# Minibinder variants against ribosomal protein L29

The target is 50S ribosomal protein L29 from Candidatus Gottesmanbacteria.

Target sequence: MTKKEKRLKVLKEKLSFYEGKLYRHMFDYQPDLTESIFTKVTRQDVIILNVAIEDLRQKIDKLES

Starting binder sequence: SRLDAIRRTADSVKAKVRLARRKGVITEDDFDALMEALDIFKSVAAMWKADGDVSDRSESRFERPLDAIKKEISRILAANA

All structures and binding effects described here are predicted, not measured.

## The central helix and the contacts around target I37

Variant 1 mutates V to L at position 44 of the starting binder, the initial parent sequence. Computationally, it binds far less favorably than its parent. V44, in the binder's second helix, rests against target Y18 and A52 and has a backbone hydrogen bond to Y18. With leucine, the model cannot place the binder reliably, which suggests that the longer side chain does not fit here.

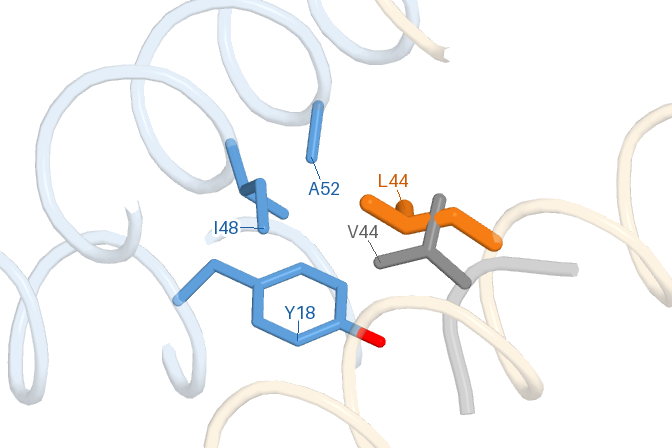
V to L at position 44, with the old side chain in gray, the new one in orange, and target Y18, I48 and A52 in blue. Here and below, any dashes link polar atoms that lie close in one sampled model; only those that persist from model to model count as bonds in the text.

Variant 2 mutates D to I at position 30, also in helix 2. The bottom line is that predicted binding is about the same. Both side chains lie against target I37, so making this contact hydrophobic brings no evident benefit, and D30 stays.

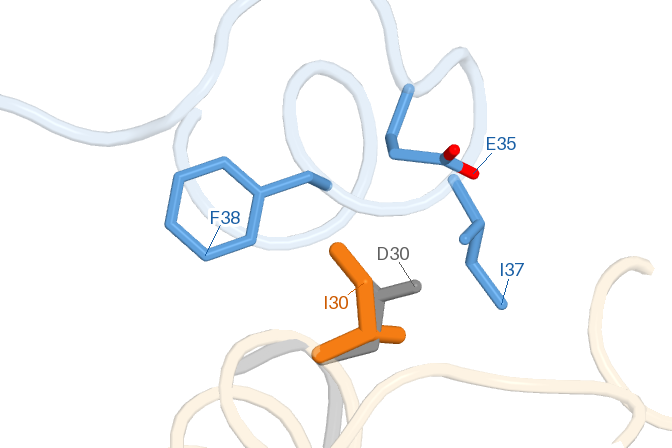
D to I at position 30, with target E35, I37 and F38.

Given R to K at position 75 in variant 3, the model expects essentially unaltered binding. Either residue puts a positive charge on helix 3 close to target K40, so any repulsion presumably persists. The parent sequence keeps R75.

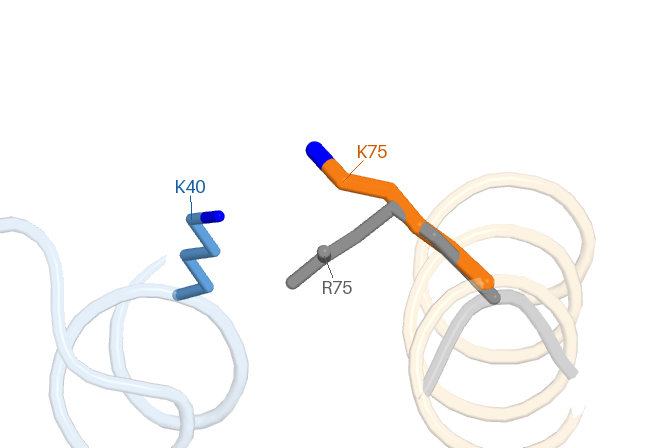
R to K at position 75, with target K40.

Following L to F at position 34 in variant 4, the complex is predicted to be more stable. This helix 2 position meets target I37 and V41 before and after, and phenylalanine may fit that hydrophobic patch better. Elsewhere, binder I40 reaches target D45 and binder D53 forms a salt bridge with target R7, while binder E36 and E72 lose contact with target K21 and I37, respectively. This variant becomes the parent sequence.

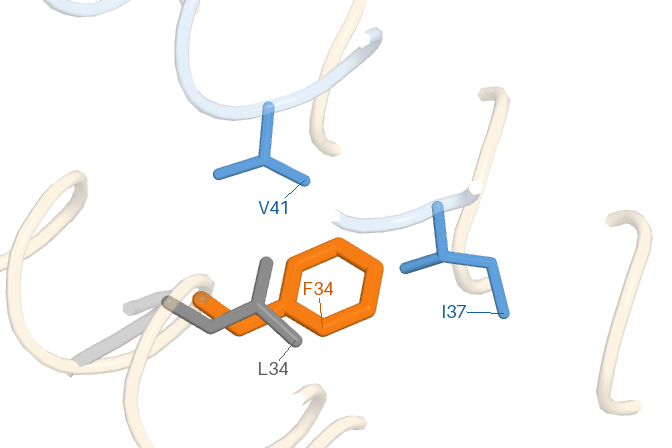
L to F at position 34, with target I37 and V41.

Variant 5 combines F to Y at position 34, F to N at position 41 and A to G at position 68. Its computed binding is less favorable than the parent's. Tyrosine still covers target I37 and V41, but binder N41 loses the hold on target I48, and G68 in helix 3 no longer reaches target Q44. The salt bridge to target R7 also goes. Lost packing and glycine's low helix propensity are plausible causes, though no mutation can be singled out. None is kept.

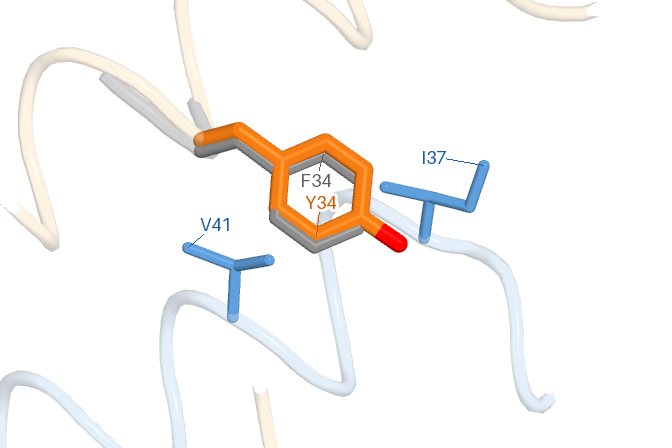
F to Y at position 34, with target I37 and V41.

## The loop and its flanking helices

Variant 6 mutates V to E at position 54, in the loop between helices 2 and 3. The prediction comes down to poorer binding. Valine only grazes target D55 and K59, and glutamate makes no lasting contact. The neighboring binder D53 loses its backbone hydrogen bond to target K59 and its salt bridge to target R7, while binder A37 replaces I40 against target D45. Another acid may unsettle this already acidic loop, and V54 stays.

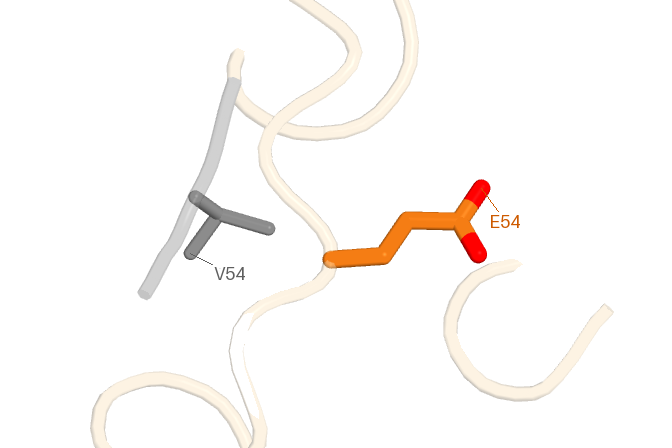
V to E at position 54, with the old binder laid onto the new pose and no target residue near enough to draw.

With M to L at position 47 in variant 7, the model expects diminished binding. Methionine, late in helix 2, spans target K14, Y18 and L56, whereas leucine misses Y18. Binder E36 regains its salt bridge to target K21, binder D51 settles against target K59, and binder D53 parts from target R7. The flexible, unbranched methionine probably has a reach that leucine lacks, and it is retained.

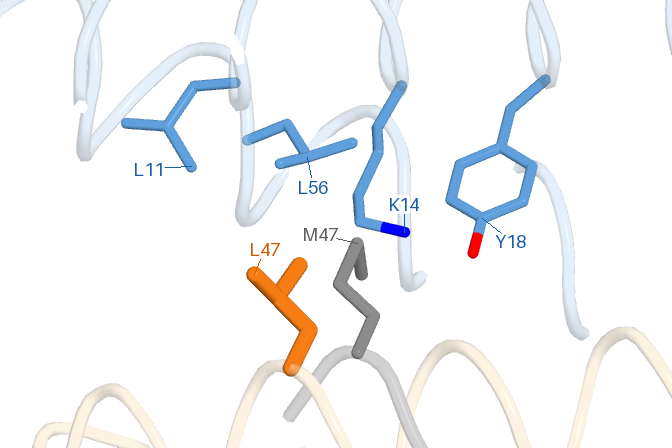
M to L at position 47, with target L11, K14, Y18 and L56.

After P to S at position 65 in variant 8, the modelled complex is about equally stable. Proline in helix 3 sits against target Q44 and I47, while serine hydrogen bonds to the side chain and backbone of Q44, apparently an even trade. The bridge from binder D53 to target R7 disappears here too, so its loss alone is a weak explanation for other variants' setbacks. P65 stays.

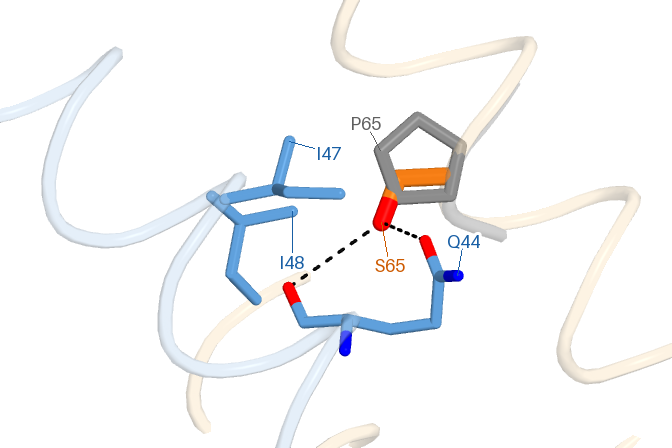
P to S at position 65, with target Q44, I47 and I48.

## The surface around target Y18 and K21

Variant 9 repeats V to L at position 44, now in the parent sequence carrying F34. Computationally, binding is again far less favorable. Leucine keeps the contact with target A52 but loses Y18, and binder M47 comes off Y18 as well. Binder I40 and D53 lose contact with target D45 and R7, although binder E36 pairs with target K21. The extra bulk seems to displace the surrounding interface, and valine remains.

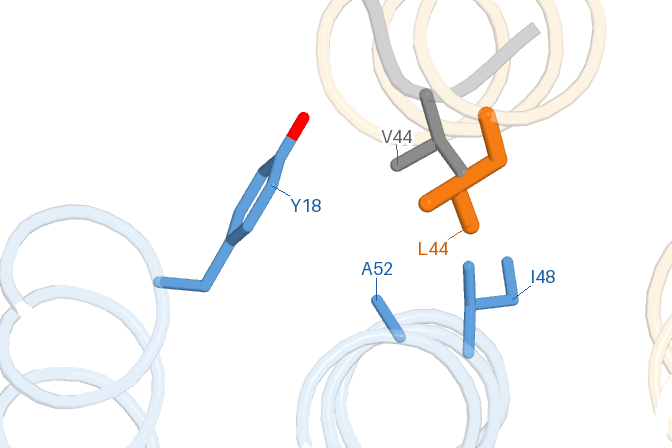
V to L at position 44, with target Y18, I48 and A52.

Variant 10 mutates I to D at position 40, in helix 2. The upshot is improved predicted binding. Aspartate keeps isoleucine's contacts with target K21, D45 and L49 and adds a salt bridge to K21, which likely outweighs the nearby negative charge of D45. Binder E36 also pairs with K21, binder D30 hydrogen bonds to the backbone of target F38, and binder A33 meets target V41. This variant becomes the parent sequence.

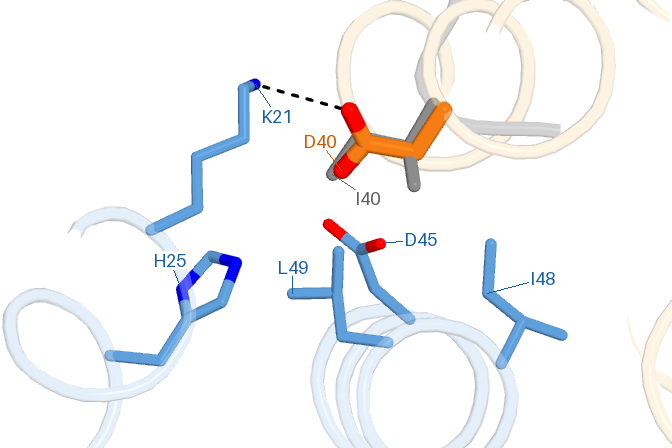
I to D at position 40, with target K21, H25, D45, I48 and L49.

Variant 11 mutates E to Y at position 36, S to H at position 43 and W to Y at position 48, all in helix 2. Given these mutations, the model expects weaker binding. Binder Y36 gives up salt bridges to target K21 and R24 and only skims D45. Binder H43 preserves the hydrogen bond to target Y18 and adds packing against F17 and Y18. Binder Y48 still touches target D55 but lacks tryptophan's hydrogen bond to it and its contact with V51. Binder P65 also leaves target I48. The losses appear to outweigh the added packing, though the individual effects are unresolved, and the set is dropped.

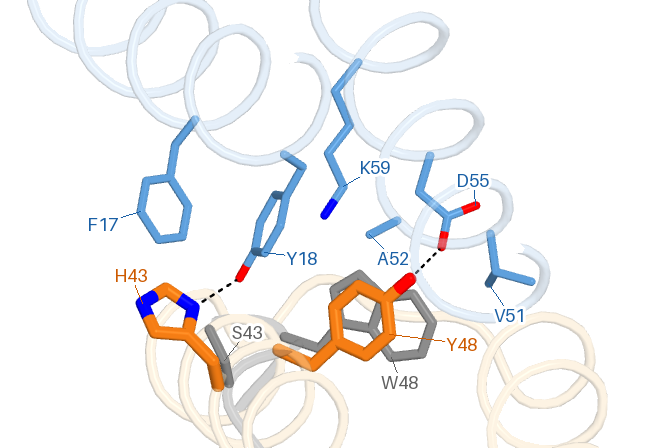
W to Y at position 48 and S to H at position 43, with target residues including F17, Y18, V51 and D55.

Variant 12 mutates D to A at position 40, P to K at position 65 and R to E at position 75. The resulting complex is predicted to be far less stable. No reliable binding arrangement emerges, so contacts cannot explain the drop. Alanine cannot form the salt bridge to target K21, and lysine may fit poorly where proline meets target Q44, I47 and I48. Any attraction between binder E75 and target K40 does not rescue the combination, and the parent sequence stands.

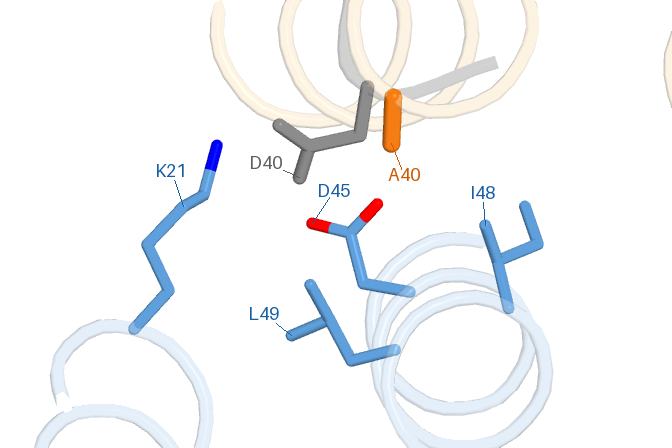
D to A at position 40, with target K21, D45, I48 and L49.

## The surface around target I48 and Q44

Variant 13 mutates D to R at position 29, F to V at position 41 and F to L at position 62. In the calculations, it binds more favorably than the parent sequence. On helix 2, position 29 still meets target F38 and position 41 still meets target I48. On helix 3, L62 keeps target I48 but gives up V51. Smaller aliphatic side chains may fit around I48 more comfortably than the rings do, but the contacts show no clear cause and no mutation is tested alone. All three carry forward into the new parent sequence.

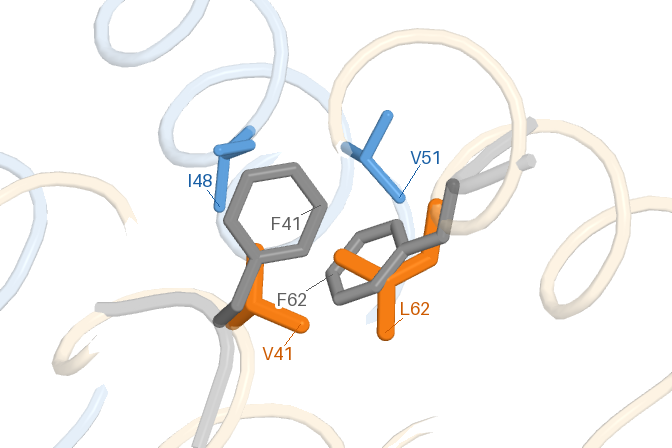
F to L at position 62 and F to V at position 41, with target I48 and V51.

Variant 14 mutates V to K at position 41. The net prediction is poorer binding. Lysine still touches target I48, while binder P65 loses its contact with target Q44. Holding a charge against a hydrophobic residue probably carries a desolvation cost, and binder V41 stays.

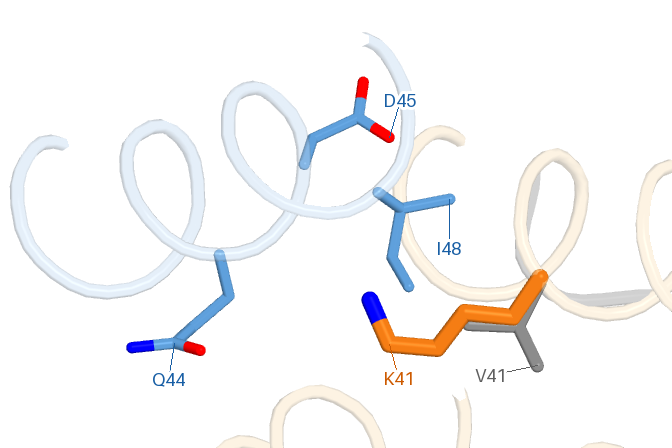
V to K at position 41, with target Q44, D45 and I48.

Given A to L at position 68 in variant 15, the model expects little change in binding. Both residues contact target Q44 from helix 3, and the larger one finds no additional partner. Alanine is retained.

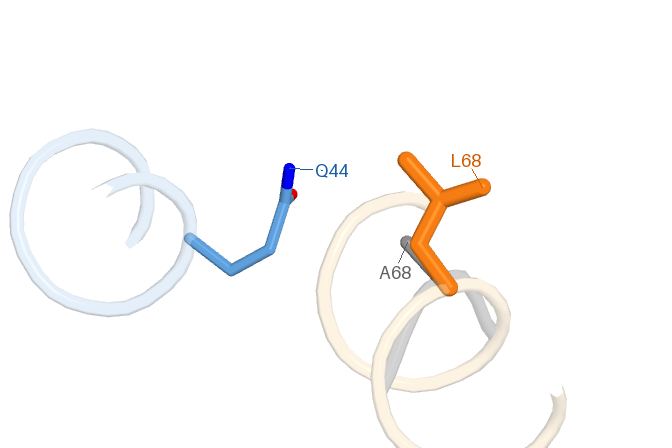
A to L at position 68, with target Q44.

## The patches around target F38 and E54

Following F to I at position 34 in variant 16, predicted complex stability is about the same. Isoleucine covers target I37 and V41 as phenylalanine does. Binder D30 loses its hydrogen bond to target F38 and binder A33 leaves target V41, while binder E72 gains packing against target K40. A ring therefore seems unnecessary, and the earlier gain over leucine may reflect shape more than size. The parent sequence keeps F34.

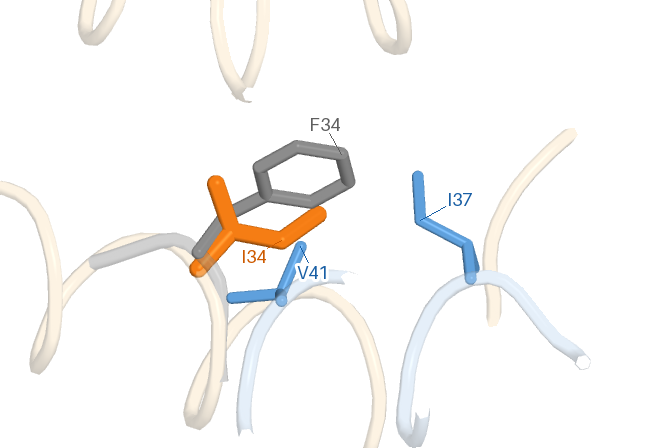
F to I at position 34, with target I37 and V41.

Variant 17 mutates V to M at position 41, R to N at position 61 and R to K at position 75. Computationally, it binds comparably to the parent sequence. Methionine maintains the hydrophobic contact with target I48, and binder K75 remains near target K40. In helix 3, N61 still touches target V51 but loses arginine's salt bridge to target E54. That bridge looks dispensable, unless the other mutations compensate. The set is not carried forward.

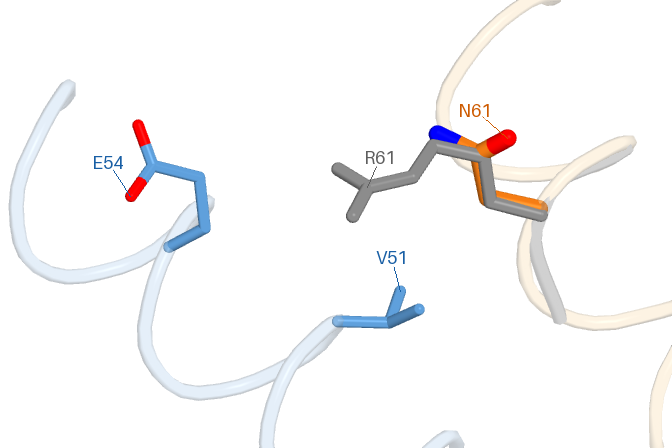
R to N at position 61, with target V51 and E54.

Variant 18 mutates R to A at position 29. In short, predicted binding is essentially unaffected. Arginine lies against target F38, which alanine scarcely reaches, so this contact appears to contribute little. That hints that the gain in variant 13 does not depend on arginine itself, although removing the aspartate could still matter. R29 stays.

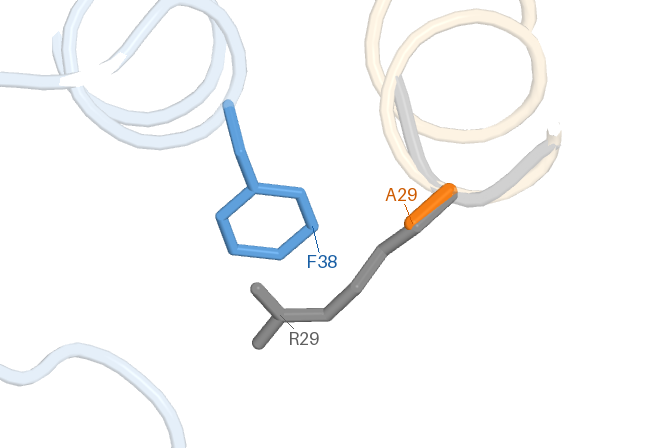
R to A at position 29, with target F38.

With S to F at position 58 in variant 19, the model expects binding much like the parent's. Serine, early in helix 3, only brushes target V51 and D55, whereas phenylalanine lies along target E54, D55 and Q58. These polar partners probably offer a hydrophobic ring little reward, and the mutation is not kept.

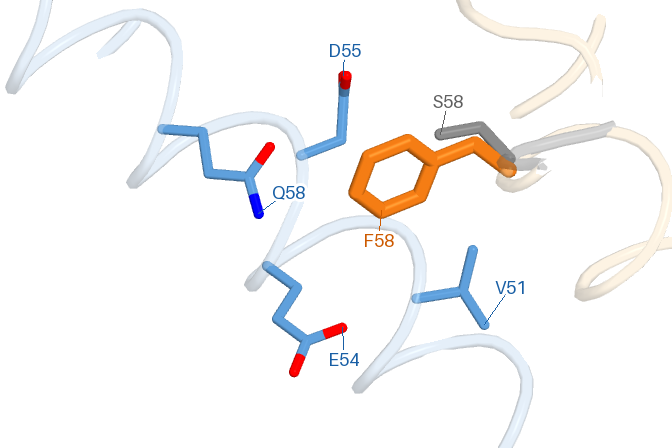
S to F at position 58, with target V51, E54, D55 and Q58.

## The whole interface

The best design overall is variant 13, which is predicted to bind far better than the starting binder. It carries D to R at position 29, L to F at position 34, I to D at position 40, F to V at position 41 and F to L at position 62.

Final binder sequence: SRLDAIRRTADSVKAKVRLARRKGVITERDFDAFMEALDDVKSVAAMWKADGDVSDRSESRLERPLDAIKKEISRILAANA

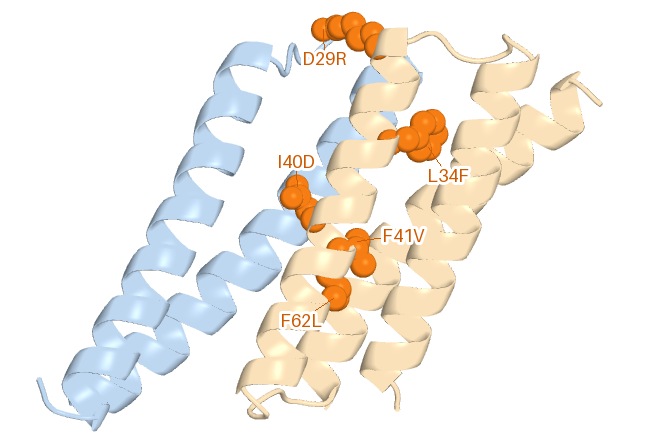
The final complex, with the target in pale blue, the binder in pale orange and side chains that differ from the start as orange spheres.

The predictions favor a binder whose second helix fits closely against the target's hydrophobic patches. They prefer a compact valine at position 44 against target Y18 and A52, and methionine at position 47 reaching across target K14, Y18 and L56. Phenylalanine or isoleucine suits position 34 over target I37 and V41. Around target I48, the favored combination is aliphatic, with valine or perhaps methionine at position 41 and leucine at position 62.

Among polar contacts, the clearest preference is for aspartate at position 40 beside target K21. The best design also keeps binder E36 paired with target R24, binder S43 hydrogen bonded to target Y18, and binder W48 against target V51 and D55, though these are only varied as a group. Binder D51 and D53, which are never varied, engage the basic patch formed by target R7 and K59.

The predictions argue most strongly against extra bulk at position 44, and also against lysine at 41, leucine at 47 and glutamate at loop position 54. Positions 29, 30, 58, 65, 68 and 75 tolerate the single mutations tried there, but adding hydrophobic surface at 30, 58 or 68 brings no expected gain in binding.